User: The target is a carboxyltransferase domain-containing protein from a Flavobacteriales bacterium, possibly just one domain of it.

Target sequence: MNIEILHPGVSSTIQDLGRLNGLAYGVPKCGAMDPLLLKYGNALVGNPISYPGIELTISGGKFKFLNDGHCAVVGNSLSILLNGVTRLGNQKMEVKKGDVLSVGHLQTRYAYLVTQGRLEADSYWGSFSTYELVQRGGYQGRRLLKGDVLSVKKTPETVQKVNFPVKKELIRVYPGPEFNLFSAHDITHFVSEFFNVSINSNRMGYRLDGKILDSVKNLSIISAGVIPGTIQVPPSGYPIVLMADSPCTGGYPRFAVVHPEDIGSLAQILPGEDVKFIWCYDQDKEV

Starting minibinder, 63 residues: GLKKAYEKAIEAVKNKDKNAFEDYYKVFSKKYDKFAAKGDTEGLAKLFSYFNEFIIAYWKVFR

Structure prediction before any mutation:
Amino acid sequence: MNIEILHPGVSSTIQDLGRLNGLAYGVPKCGAMDPLLLKYGNALVGNPISYPGIELTISGGKFKFLNDGHCAVVGNSLSILLNGVTRLGNQKMEVKKGDVLSVGHLQTRYAYLVTQGRLEADSYWGSFSTYELVQRGGYQGRRLLKGDVLSVKKTPETVQKVNFPVKKELIRVYPGPEFNLFSAHDITHFVSEFFNVSINSNRMGYRLDGKILDSVKNLSIISAGVIPGTIQVPPSGYPIVLMADSPCTGGYPRFAVVHPEDIGSLAQILPGEDVKFIWCYDQDKEV
Amino acid sequence: GLKKAYEKAIEAVKNKDKNAFEDYYKVFSKKYDKFAAKGDTEGLAKLFSYFNEFIIAYWKVFR
């Protein structure tokens, strides 16, 4: 099945679950900002959960199907038209040659268009995810553009049930490696205050605007490994949550780490909207 | 102890005391420093458990 991009929306990229084998070599994970939602979409269409989909950001787009097939659009409170007729999201949908799918403005930051079969894309370190900064993976290492034509390789369907990932209102965090360098004031006020997700946030990182964390003004660390979900605190005191495209190393104190199950809920917060956190301090639990 | 401090803090939240967070933070800070200095991880886990319950109650009243 081939799909023509009639309108790419704000930013549409091919993402799978990311590249895990590159982290030790300085290659960022990338992958879906909301991994549970992508897994859900793949399960709906009978794909392995690891298959790539199209990550839609802020606004969807228009997609013309050049052949018959099946797809799903998964996300929160979606507005979907197929040939101008309203359709429900979060379910498998049959499409015919010539059909035009329109996905409107998103109610949360990310949604996914998944197709039955494997979306063909460039591989980089064992993943089809787009890493736009270095122009690798995905569709020619870049976001999709009007006129791009995507190909889907037909593959056997699998049967599995994946529940829709319920958005979390409280984002769970674990103490980071340098947690003990922060004052009780910073620790308590981090969870007593709302933070605002910066209007400039993106797939690399979410700066948290609000009360600064200033315990570590005279502290520096030698550059160390970081993973998506790490909350680092630069000298400014504004925490930054490292996200899917973040570098694998950083030189700032690592205050906290977002719970893996909650990273999608954090990712879904729109620019300029508030977030609040809660500590997970029983620290024998698997992340 | 930890339970009595928590119970006092929760009562302050129920009474809509605007100082409830700041008063409990002072108690939290002292116990945190004590447990951290001793490496008392069980004490820290209990402290955070009570603090989380307090924070949830605090948000419901002062959001």

How does this design sit on the target?

Model: It uses its second and third helices. From helix 2, F21, Y25, F28 and Y32 lie along a helical stretch of the target between F179 and S192. From helix 3, L44, F48, F51, I55 and I56 cover a largely hydrophobic surface that includes target I187, V191, I278, W279 and Y281. Binder N52 and W59 hydrogen bond to the backbones of target W279 and V191, respectively. All structures and outcomes here are computed, not measured in an experiment.

User: Call the best design so far the parent, and compare each candidate with it. What does W59F do?

Model: W59F is predicted to impair binding. The parent's tryptophan rests against target K276 and bonds to the V191 backbone. Phenylalanine is smaller and lacks the ring NH, which may explain the loss, but the candidate cannot be placed reliably on the target.

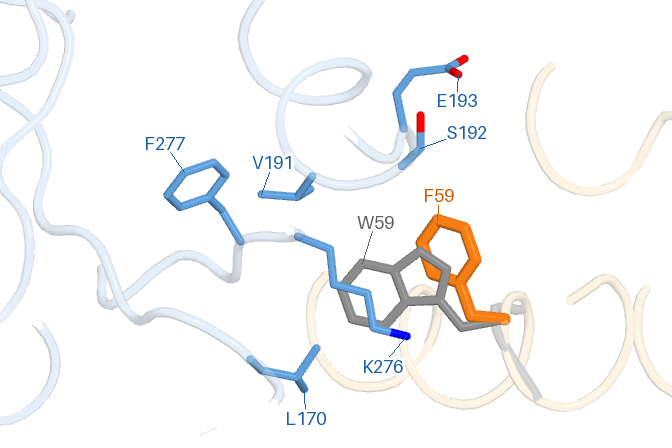
W59F overlaid on the parent's pose, with the old side chain gray, the new one orange and target residues, including V191 and K276, blue. Only one of the repeated predictions is pictured each time, with dashes for its possible hydrogen bonds; a bond that most other predictions lack is treated as absent in the text.

User: What about S29M, in helix 2?

Model: The predicted effect is negative. Serine only grazes target A184, and the methionine version has no trustworthy pose. There may be too little room for a long side chain here.

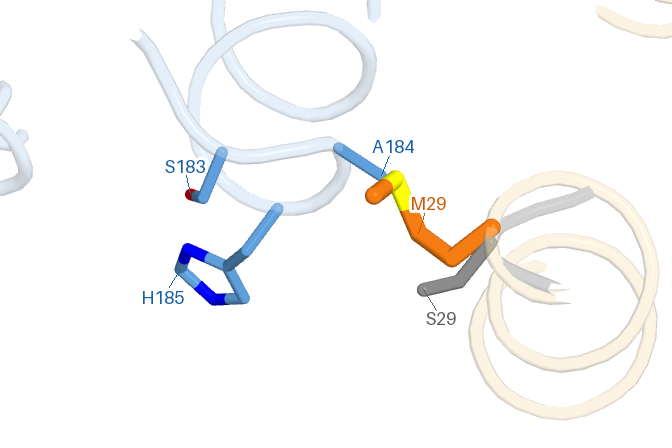
S29M laid onto the parent's pose, beside target S183, A184 and H185.

User: And S29I?

Model: This swap is also predicted to diminish binding, and its placement is again uncertain. Both replacements are bigger and greasier than serine, so the spot beside target A184 may prefer something small or polar.

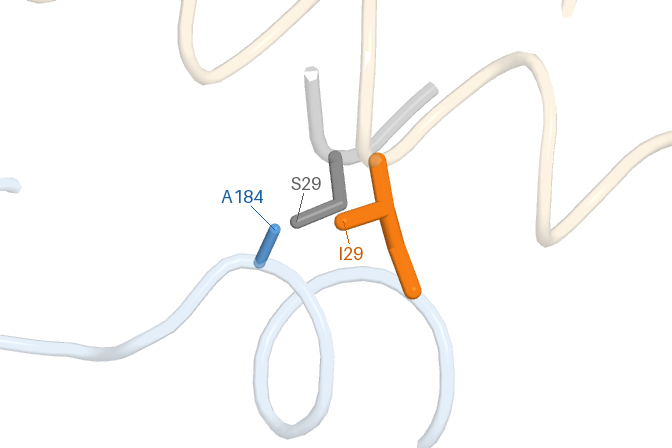
S29I beside target A184.

User: How does Y32W/I55L fare?

Model: The pair is predicted to be harmful. In the parent, Y32 touches target F179 and I187, while I55 sits against V191 and S192. Enlarging the ring or moving the branch point could spoil the fit, but no dependable pose emerges, and neither swap can be blamed alone.

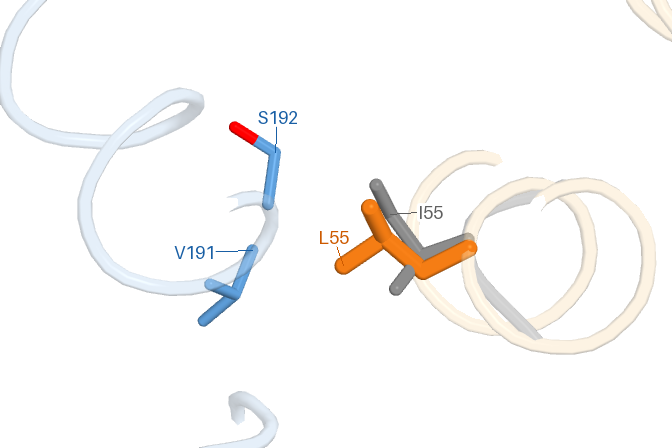
The I55L swap overlaid on the parent's pose, near target V191 and S192.

User: What happens with N52T/W59R?

Model: Together they are predicted to impair binding. Binder N52 lies against target I278 and bonds to the W279 backbone, which the shorter threonine might not reach. Arginine replaces the broad ring of W59 with a flexible, positive chain near target K276. Either could matter, but the new contacts cannot be modelled with confidence.

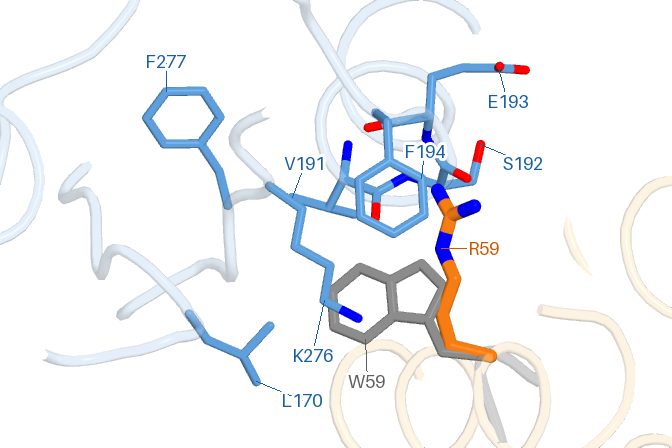
The W59R swap laid onto the parent's pose, with target V191, F194 and K276.

User: What does Y25E/K46E do?

Model: It is predicted to boost binding greatly, and becomes the parent. In helix 2, Y25 lies against target A184, H185, T188 and H189. Glutamate stays against T188 and H189 and hydrogen bonds to both, as well as to H185, so a carboxylate plausibly suits this polar patch better than a ring. Binder F28 also gains contact with target I187, and Y32 with A184. Position 46, in helix 3, has no lasting target contact before or after, though this pairing cannot separate the two contributions.

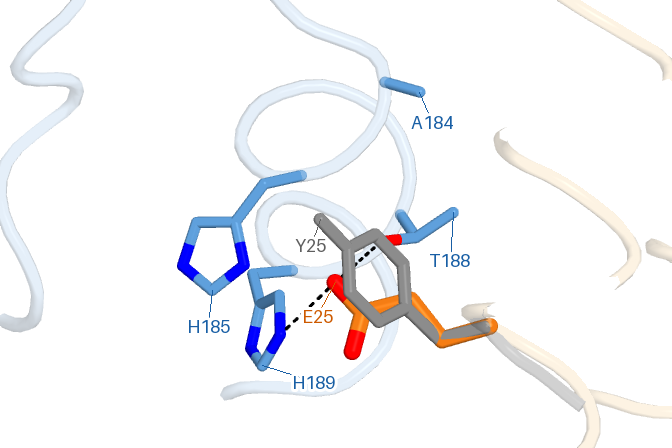
Y25E with target A184, H185, T188 and H189.

User: And I56H, on that parent?

Model: It is predicted to be harmless, with no clear gain. Histidine leans on target I278 just as isoleucine does, suggesting some tolerance at this helix 3 position. The parent keeps I56.

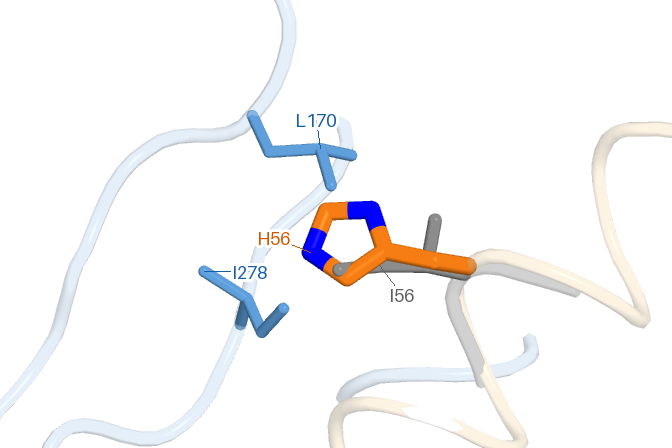
I56H near target L170 and I278.

User: How about F28A?

Model: The predicted effect is strongly negative. The parent's F28 reaches from helix 2 across target A184, I187 and T188. With alanine, no reliable pose is found, probably because a methyl group leaves that surface largely uncovered.

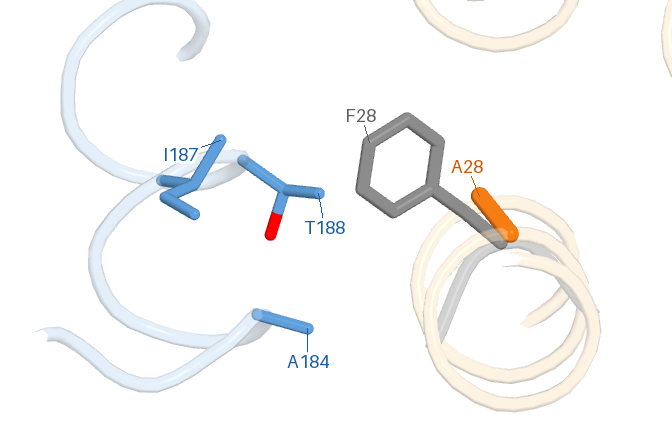
F28A overlaid on the parent's pose, with target A184, I187 and T188.

User: What does Y58K do?

Model: Y58K is predicted to improve binding and is carried forward. Tyrosine, late in helix 3, hardly meets target S192, whereas lysine hydrogen bonds to its backbone. The flexible chain likely brings a donor to a carbonyl that the rigid ring cannot easily reach.

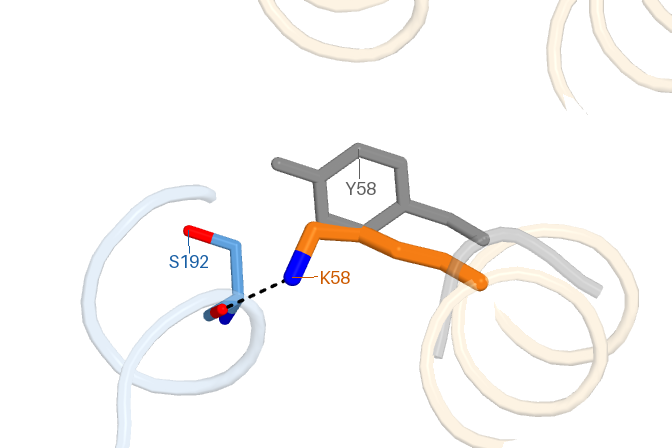
Y58K beside target S192.

User: And E42R?

Model: The predicted effect is positive, so R42 joins the parent. Both glutamate and arginine merely brush target Q283 from helix 3, and the contacts do not explain the gain. A longer-range effect of reversing the charge is one possibility.

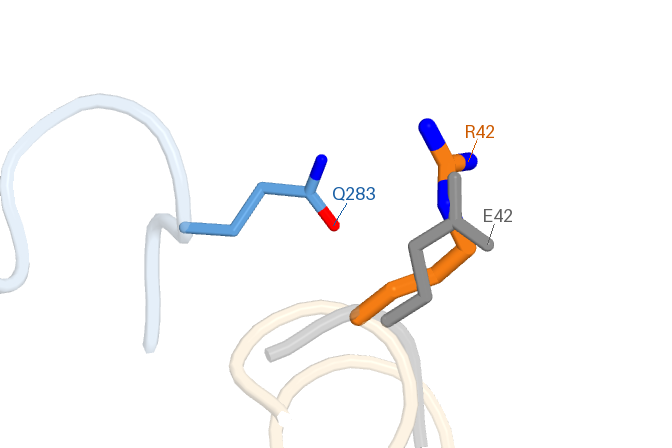
E42R near target Q283.

User: What about K38S/K58Y?

Model: This candidate is predicted to diminish binding. Position 38, in helix 2, makes no persistent target contact with either residue. Restoring Y58 removes the bond to the target S192 backbone. Elsewhere, binder F28 gains contact with target A184, I55 with I278, and W59 bonds to the V191 backbone, apparently without making up the difference. The Y58K result points to position 58 as the cause, though K38S may contribute.

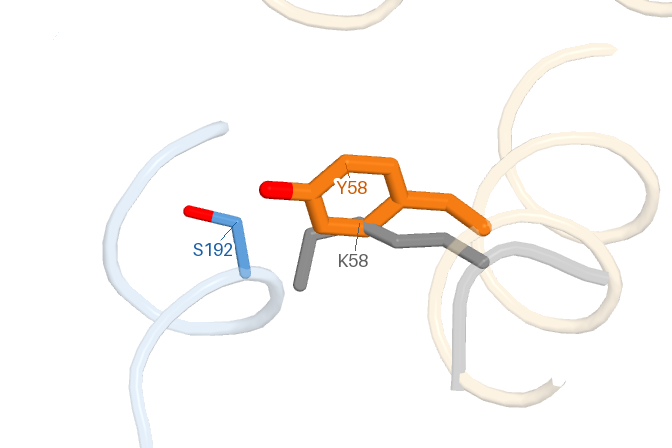
K58Y beside target S192.

User: How does W59R/R63I fare?

Model: It is predicted to be very harmful. In the current parent, W59 lies against target S192, E193, F194 and K276. Arginine keeps the K276 contact and bonds to the V191 and F277 backbones, but gives up the rest. At the binder's tail, R63 touches target F194, while isoleucine finds no stable partner. Binder K58 also loses its bond to S192. The new hydrogen bonds seem a poor trade, though this candidate alone cannot divide the blame.

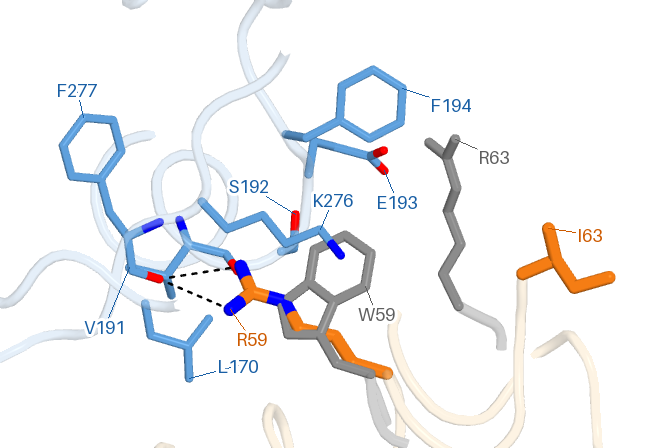
W59R/R63I with target V191, S192, F194, K276 and F277.

User: What does E25K do?

Model: E25K is predicted to impair binding severely. In this parent, E25 simply rests on target T188, without the hydrogen bonds seen earlier. Lysine touches H185 and T188 and bonds to H185 and H189, while binder F21 loses contact with H189. Hydrogen bonds alone therefore do not explain the preference at position 25. The histidine patch may favor a negative charge, or lysine may disturb the neighboring packing.

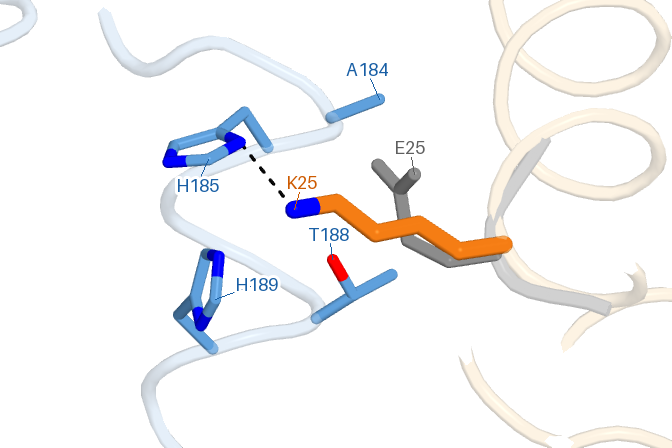
E25K with target H185, T188 and H189.

User: And W59R by itself?

Model: Alone, it is predicted to diminish binding sharply, so the damage does not require R63I. Arginine bonds to the target V191 backbone and touches K276, but loses the packing against S192, E193 and F194. Binder T41 gains contact with target E286, while K58 again loses its S192 bond. The broad indole probably provides a fit that a backbone bond cannot replace.

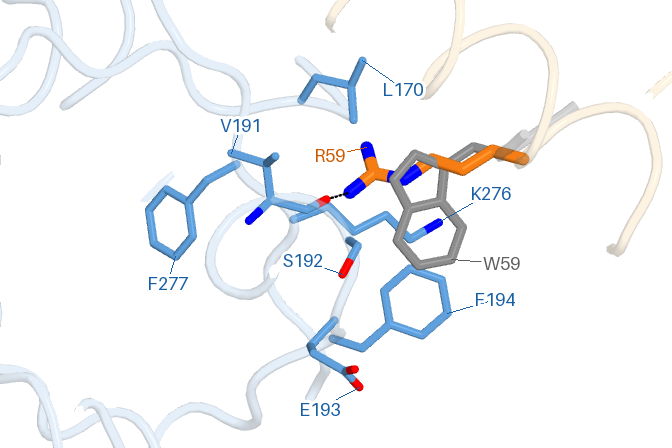
W59R with target V191, S192, E193, F194 and K276.

User: What happens with F21R/W59Y?

Model: The predicted effect is negative, and large. Binder F21 covers target T188, H189 and S192. Arginine retains only S192, bonding to its backbone, and adds a salt bridge to E193. Y59 keeps target F194 and K276 but exchanges S192 and E193 for E169 and L170, with a hydrogen bond to E169. Binder E25 gains a bond to S192 as K58 loses its own. Added polar contacts seem not to compensate for the altered aromatic packing, but neither swap is isolated.

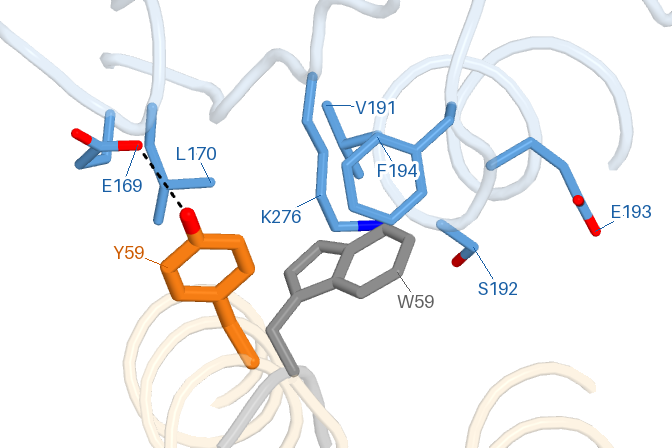
The W59Y swap with target E169, L170, F194 and K276.

User: Which design is best overall?

Model: The one carrying Y25E/E42R/K46E/Y58K, which together are predicted to improve binding greatly over the start, with a confidently modelled interface.

Its sequence: GLKKAYEKAIEAVKNKDKNAFEDYEKVFSKKYDKFAAKGDTRGLAELFSYFNEFIIAKWKVFR

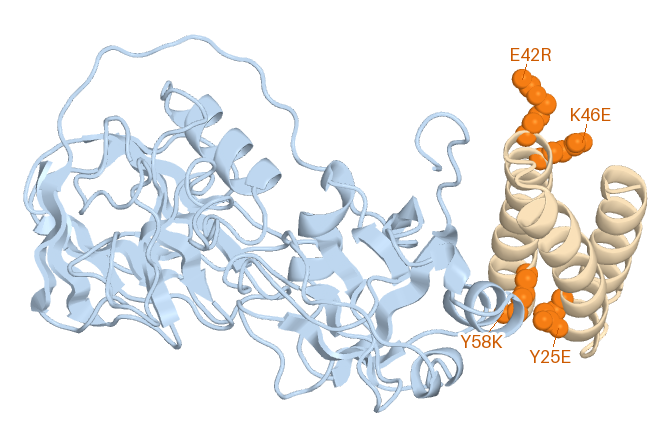
The whole final complex, with the target pale blue, the binder pale orange and the side chains of Y25E/E42R/K46E/Y58K as orange spheres.

User: What does this target want from a binder?

Model: The predictions favor a hydrophobic face with a few well-placed polar groups. Binder F21, F28, Y32, F48, F51 and I55 cover the target's helical surface around I187, T188, V191 and S192, while N52 bonds to the W279 backbone. Single swaps most clearly support keeping the ring at binder position 28 and tryptophan at 59. They also favor glutamate over lysine at 25, lysine at 58 to reach the target S192 backbone, and arginine at 42 for reasons that remain unclear. Position 56 accepts isoleucine or histidine.

The predictions argue against larger hydrophobic residues at 29, a positive charge at 25, and exchanging aromatic packing for extra hydrogen bonds, especially at 59.